Student: The target is a bacterial TPM domain-containing protein: MRQALLVLLVCLCLPSAADAQRLHKEKWYQEQWCSEHGGQAEVVLSDSTRADCITATHAVEHDFGPKWAEAIGQALYYSLQTGKRAGIVLILEDQRDRVYWLRLNSTIQHFKLPIDTWAIGAGAVN

The starting nanobody, numbered sequentially along its chain, is: QVQLQESGGGLVQPGGSLRLSCAASGFTFSYGTMSWVRQAPGEGREWVSSIELVFGDIYYADSVKGRFTIARDNVKNTLYLLMDSLKSDDTAVYYCARSDGNVRAGKYDYWGQGTQVTVSS

The two are predicted to dock like this:
Amino acid sequence: MRQALLVLLVCLCLPSAADAQRLHKEKWYQEQWCSEHGGQAEVVLSDSTRADCITATHAVEHDFGPKWAEAIGQALYYSLQTGKRAGIVLILEDQRDRVYWLRLNSTIQHFKLPIDTWAIGAGAVN
Amino acid sequence: QVQLQESGGGLVQPGGSLRLSCAASGFTFSYGTMSWVRQAPGEGREWVSSIELVFGDIYYADSVKGRFTIARDNVKNTLYLLMDSLKSDDTAVYYCARSDGNVRAGKYDYWGQGTQVTVSS
């Protein structure tokens, strides 16, 4: 019984501390993805809003996992403004972010939303 | 530009071991999927193993489970395939491939040139 309590306390402390801080700013992830896909970053639209990445085919929103639902609305709006297909890159820095990836994709799939999705993590960057 | 270059193939006896490497450039191991795919003479391409780079999930074809190990070195931007207990059926050109992780995509976006593995007595 005492050994089980100690294991529980250790697990609770470690994951919570790691999740309190972002590993990188959104722009760091956006630049990697946008560059590989030949996109133009930080495009100012006619309503003075700023799209994260515009490729030949997509207007792409980058958001951290907890904002997965907000990302749907943003991606659809930028698709409307640009005439391009909606895209979301969801930033998932921790194993516990799997839930947001699942929620995003199950929602898109169930309602057949015209949105393509990618996940991006922190990787092994210097 | 994404580039993939395999190395480490060669001739080996049955029961032997090899380590394949895939040097990657033009991206970091922060998203998408890296895979090993093989093609035996006169055959179609056969998926061998994959690693999903966001969470690190690893998958193997049934034909290689327990004998092959996929690994990555994120500092060197290199994918490995450690092959043990090699059989003549493992003779093939082995390709490193990358998918960008688009949920709808079932295709590999980038391929290396391949490295030959030959298992014969």
């Amino acid at each position: 019984m005492r050994q089980a309590l100690l294991v529980l306390l250790v697990c609770l402390c470690l994951p919570s501390a790691a999740d309190a801080q972002r590993l990188h700013k959104e722009k760091w992830y956006q630049e990697q993805w946008c560059s590989e896909h030949g996109g133009q970053a930080e495009v100012v639209l006619s309503d003075s809003t700023r799209a994260d990445c515009i490729t030949a085919t997509h207007a792409v929103e980058h958001d951290f996992g907890p904002k997965w639902a907000e990302a749907i609305g943003q991606a659809l709006y930028y698709s409307l403004q640009t005439g391009k297909r909606a895209g979301i890159v969801l930033i998932l820095e921790d194993q516990r972010d799997r839930v947001y990836w699942l929620r995003l994709n199950s929602t898109i799939q169930h309602f057949k939303l015209p949105i393509d999705t990618w996940a991006i993590g922190a990787g092994a960057v210097n | 530009q994404v580039q993939l270059q395999e190395s480490g193939g060669g001739l080996v006896q049955p029961g032997g071991s090899l380590r394949l490497s895939c040097a990657a450039s033009g991206f970091t191991f922060s998203y998408g999927t890296m895979s090993w795919v093989r093609q035996a003479p006169g055959e179609g391409r056969e998926w061998v193993s994959s690693i999903e780079l966001v969470f690190g999930d690893i998958y193997y074809a049934d034909s290689v489970k327990g004998r092959f190990t996929i690994a990555r070195d994120n500092v060197k931007n290199t994918l490995y395939l450690l092959m043990d207990s090699l059989k003549s059926d493992d003779t093939a050109v082995y390709y490193c491939a990358r998918s960008d992780g688009n949920v709808r995509a079932g295709k590999y976006d980038y391929w290396g040139q391949g490295t030959q593995v030959t298992v014969s007595s």

Tutor: All structures and binding effects here come from computation rather than measurement.

Student: In round one, which binds more tightly, the starting design or a variant with Y31F, V54I and R104N?

Tutor: The starting design is predicted to, by far, and remains the incumbent. Its Y31 hydrogen-bonds to target E36, V54 rests against target L92, A119 and I120, and R104 forms a salt bridge with target D116. Losing the hydroxyl and the charge could matter, but the variant has no reliable pose to inspect.

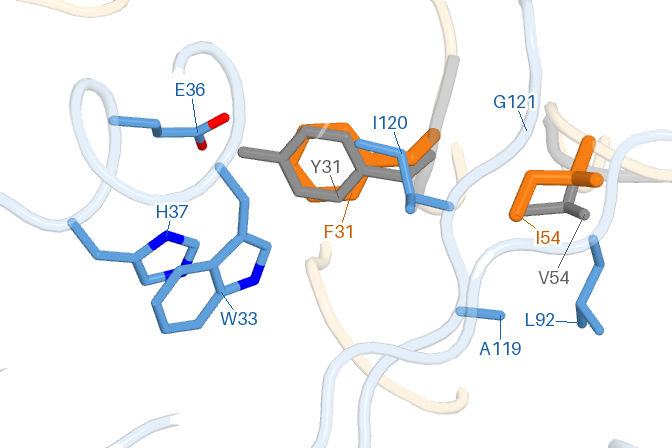
Y31F and V54I are overlaid on the earlier pose near target W33, E36, L92 and I120, with old side chains gray, new ones orange and target residues blue. The close-ups each come from a single predicted structure, whose polar contacts are dashed; a bond that most other predictions lack is treated as absent in the text.

Student: Do S30N and V103Y undermine what the incumbent does well?

Tutor: No, they improve predicted binding, and both carry forward. In CDR1, N30 keeps serine's hydrogen bonds to target Q32 and G121, adds another to the G121 backbone, and packs against I120 and G121. In CDR3, V103 only grazes the target, whereas Y103 lies against target W101 and N105 and bonds backbone to backbone with T117. Both larger side chains may fill unused space.

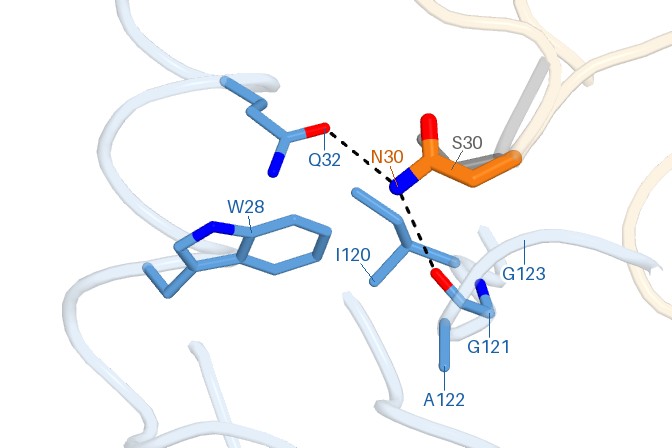
S30N is shown with target Q32, I120 and G121.

Student: Suppose F29R and Y110H go in. What happens to binding?

Tutor: Predicted binding falls sharply. Binder F29 only brushes target G123, as binder Y110 does target E36, and the variant cannot be placed confidently. Such light contacts don't explain the loss.

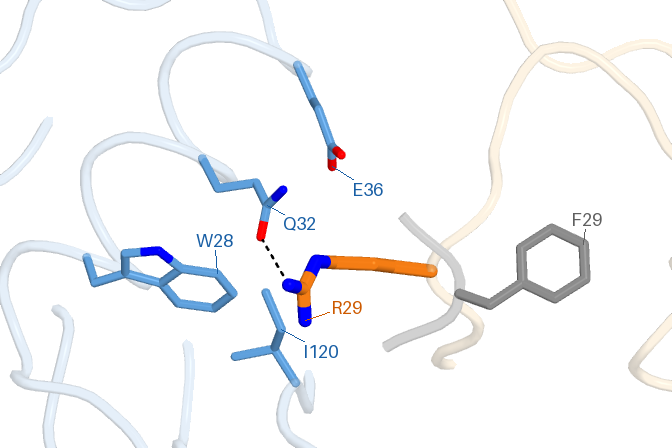
F29R is shown with target W28, Q32, E36 and I120.

Student: Are D100Y and Y103H likely to be harmful?

Tutor: Yes, they are predicted to be very harmful. Binder D100 hydrogen-bonds to target H37 and W118, where a bulky tyrosine may not fit. Histidine at 103 would offer target W101 and N105 a smaller ring. With no dependable pose, either could be responsible.

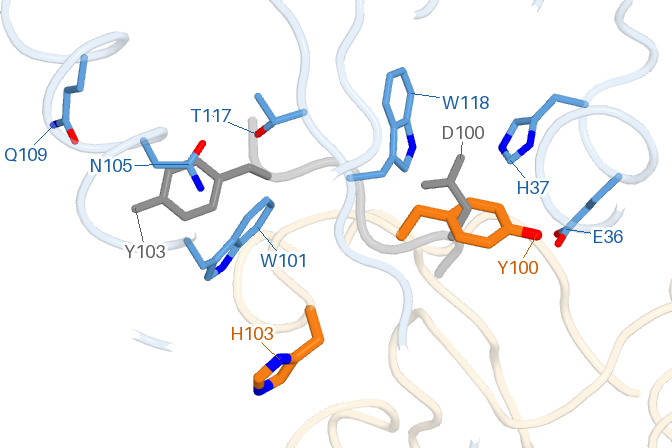
D100Y and Y103H are overlaid on the earlier pose near target H37, W101, N105 and W118.

Student: Compare the F29L and N102Q variant with the incumbent. Which binds more tightly?

Tutor: The variant is predicted to, and becomes the incumbent. Binder N102 packs against target W118, while the longer Q102 also reaches D116. L29, like phenylalanine, just skims target G123, and binder N30 loses its packing with target I120. Glutamine's reach is a plausible explanation, though neither change is tested alone.

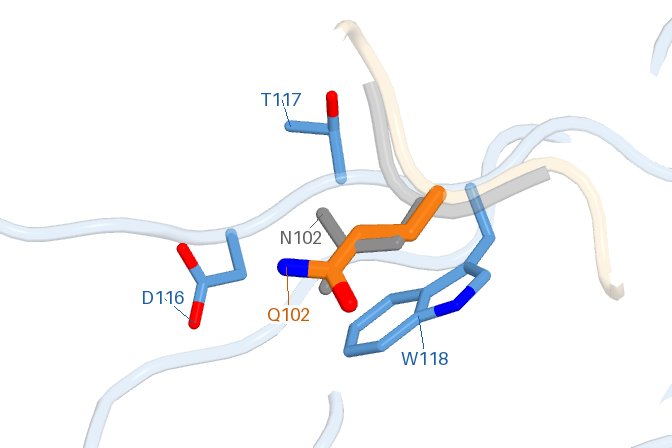
N102Q is shown with target D116, T117 and W118.

Student: Do Q102L and R104Q undermine this incumbent?

Tutor: Yes, severely, in the prediction. Q102 lies against target D116 and W118, and R104 by now hydrogen-bonds to target Q109. Leucine would put a nonpolar group beside an acid, and glutamine removes a positive charge. Either might hurt, but no convincing pose emerges.

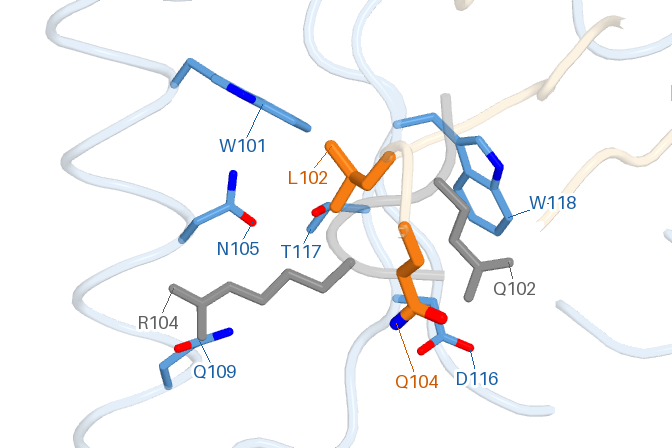
Q102L and R104Q are overlaid on the earlier pose near target Q109, D116 and W118.

Student: What happens to binding with T33V, S99R and A105R?

Tutor: Predicted binding increases, and all three join the incumbent. None of these positions touches the target steadily, before or after. Elsewhere, binder Q102 gains a hydrogen bond to target D116, and framework N74 settles against target A124. The effect may be indirect, perhaps through loop shape.

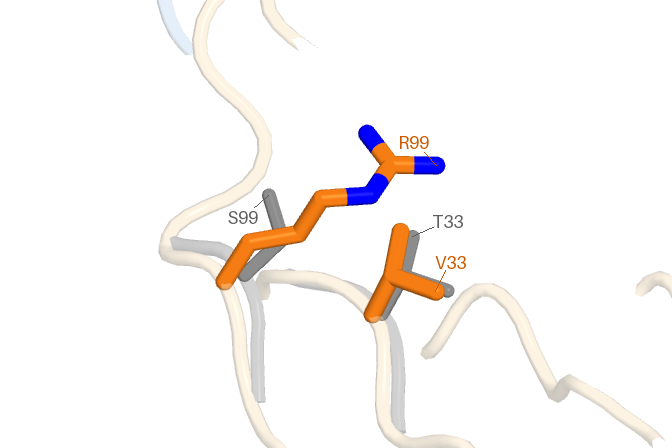
T33V and S99R are shown with no target residue close enough to draw.

Student: Are Y31L and F55W likely to harm binding?

Tutor: Yes, the computed loss is large, with no trustworthy pose. Binder Y31 packs against target W33, E36 and I120, and leucine lacks both its ring and its hydroxyl. In CDR2, F55 fits among target L92, Q95, D97 and R98, where tryptophan may be too large.

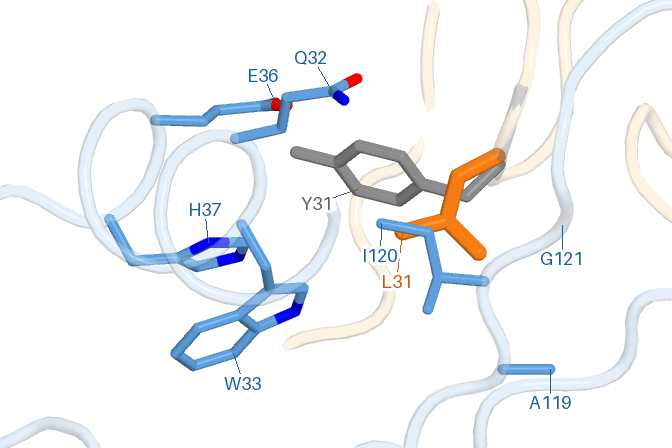
Y31L is overlaid on the earlier pose near target W33, E36 and I120.

Student: Which binds more tightly, the incumbent or a variant with F27Y and Y31K?

Tutor: The incumbent, by a wide predicted margin. Binder F27 hardly meets target E36. Lysine at 31 could in principle pair with that acid, but gives up the flat ring lying against target W33 and I120. The variant's placement is uncertain, so this is only a possible cause.

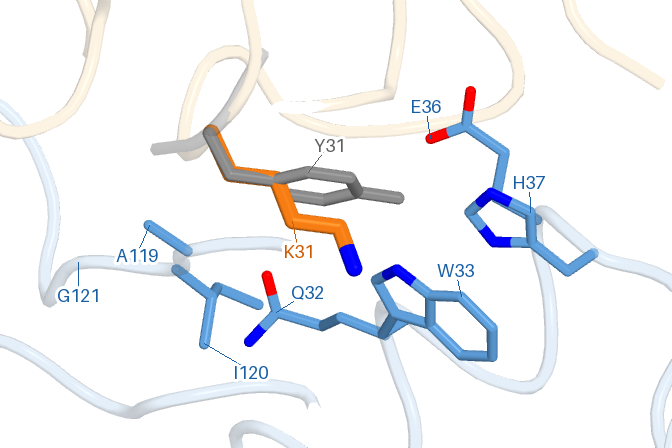
Y31K is overlaid on the earlier pose near target W33, E36 and I120.

Student: Do V54H and D100Y undermine the incumbent?

Tutor: Yes, modelled binding is far worse, without a reliable pose. Histidine would bring a larger, more polar group to the hydrophobic patch of target L92, A119 and I120. Tyrosine again removes the carboxylate suited to target H37 and W118. D100Y has now appeared in two losing rounds, though never alone.

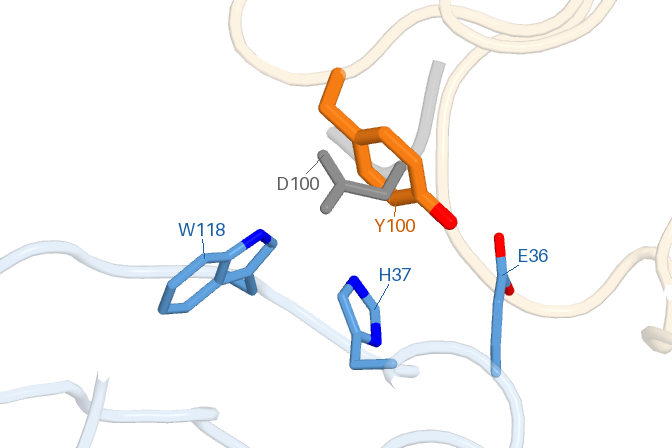
D100Y is overlaid on the earlier pose near target E36, H37 and W118.

Student: Suppose Y31F, Q102N and R104N are introduced. What happens?

Tutor: Expected binding drops steeply. F31 keeps the packing against target W33, E36 and I120 but loses the hydrogen bond to E36. N102 keeps target W118 but loses D116, and N104 scarcely reaches target Q109, arginine's hydrogen-bond partner. Together, these losses suggest that polar contacts matter alongside packing.

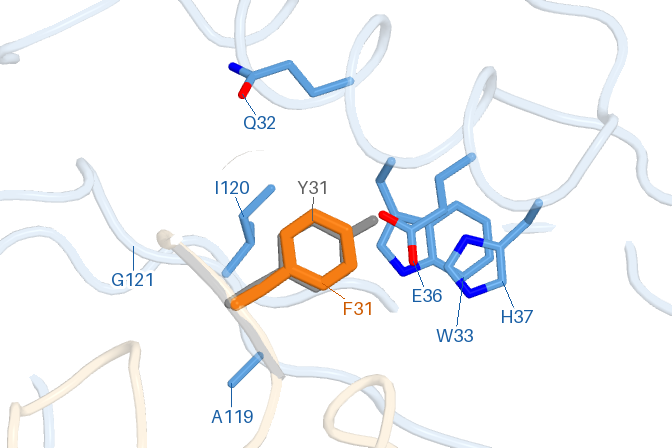
Y31F is shown with target W33, E36 and I120.

Student: Are V54I and R104N likely to be harmful with Y31 left in place?

Tutor: Yes, the predicted harm is large. I54 keeps valine's contacts and adds target G121, but N104 again gives up the hydrogen bond to target Q109. Binder V2 and Y31 also stop packing against target E36, and Q102 loses its bond to target D116. One local gain can accompany losses across the interface.

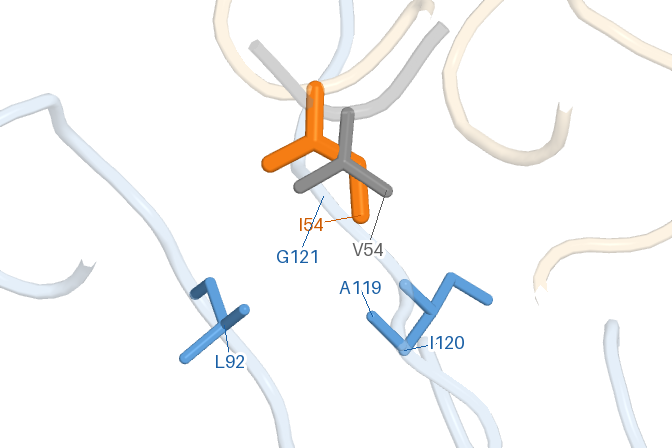
V54I is shown with target L92, A119, I120 and G121.

Student: Compare F55Y, D57E and Y103L together with the incumbent. Which binds more tightly?

Tutor: The prediction strongly favors the incumbent. Its F55 sits against target L92 and Q95, D57 pairs with target R98, and Y103 covers target W101, N105 and Q109. An added hydroxyl, a longer acid or a lost ring could each disturb that fit, but the variant's pose is too uncertain to say which.

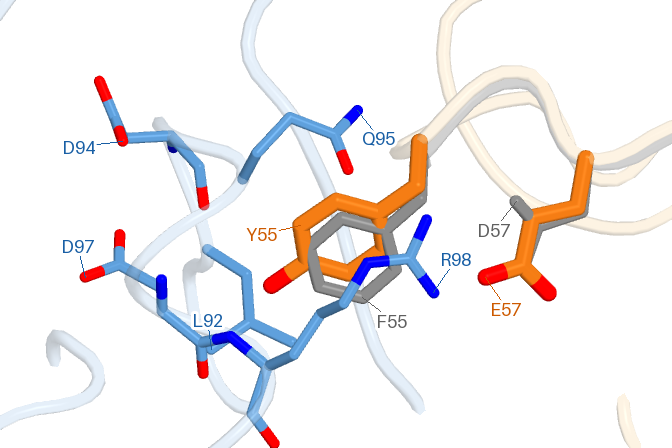
F55Y and D57E are overlaid on the earlier pose near target L92, Q95, D97 and R98.

Student: Do Q102N and Y103P undermine what the incumbent does well?

Tutor: Yes, predicted binding suffers greatly. N102 only grazes target D116 and T117, losing glutamine's hydrogen bond and packing. P103 holds none of tyrosine's contacts, plausibly because proline lacks both an aromatic ring and a backbone NH. Contacts shift elsewhere too: binder Y31 gains packing with target H37, while T28 loses its bond to target Q32.

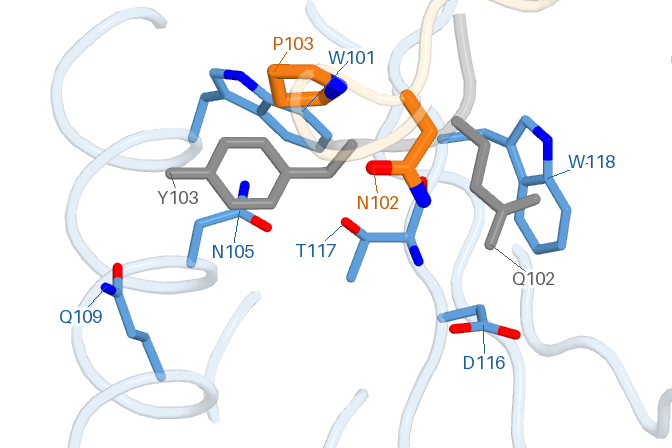
Q102N and Y103P are shown with target W101, N105, D116, T117 and W118.

Student: What happens to binding if N30T and D57E go in?

Tutor: Predicted binding decreases, though less drastically. T30 rests against target A122 and G123 but loses asparagine's hydrogen bonds to Q32 and G121. E57 keeps the salt bridge with target R98. That points toward position 30, but other contacts move too: binder G101 gains a backbone bond with target A119, and Q102 loses its bond to target D116.

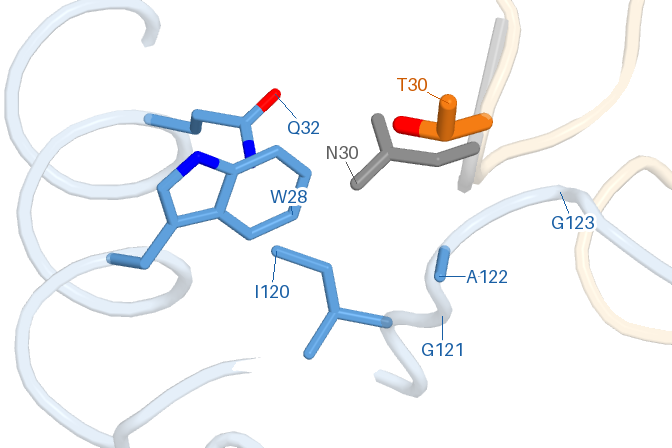
N30T is shown with target Q32, G121, A122 and G123.

Student: Which design is best overall?

Tutor: The incumbent from round seven, carrying F29L, S30N, T33V, S99R, N102Q, V103Y and A105R. It is predicted to bind far better than the start, with a confidently modelled interface: QVQLQESGGGLVQPGGSLRLSCAASGFTLNYGVMSWVRQAPGEGREWVSSIELVFGDIYYADSVKGRFTIARDNVKNTLYLLMDSLKSDDTAVYYCARRDGQYRRGKYDYWGQGTQVTVSS

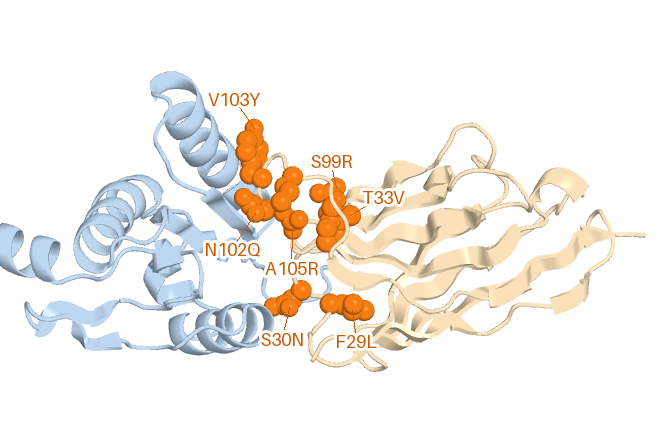
The whole final complex shows the target in pale blue, the binder in pale orange and side chains that differ from the start as orange spheres.

Student: What does this target want from a binder?

Tutor: The predictions favor hydrophobic packing surrounded by well-placed polar groups. In CDR1, that means T28 and N30 hydrogen-bonding to target Q32, N30 also holding target G121, and a tyrosine at 31, with its ring on target W33 and I120 and its hydroxyl at E36. In CDR2, they favor a compact valine at 54 and phenylalanine at 55 around target L92, plus an acid at 57 facing target R98.

In CDR3, binder R98 pairs with target E36, and the small acid D100 meets target H37 and W118. The favored design adds a glutamine at 102 long enough to reach target D116 and a tyrosine at 103 against target W101 and N105, while keeping R104 for target Q109.

The predictions argue against replacing Y31, adding bulk at 54, 55 or 100, shortening 102 or 104, and giving up tyrosine at 103. Because the changes always come in groups, each single-position preference remains an inference.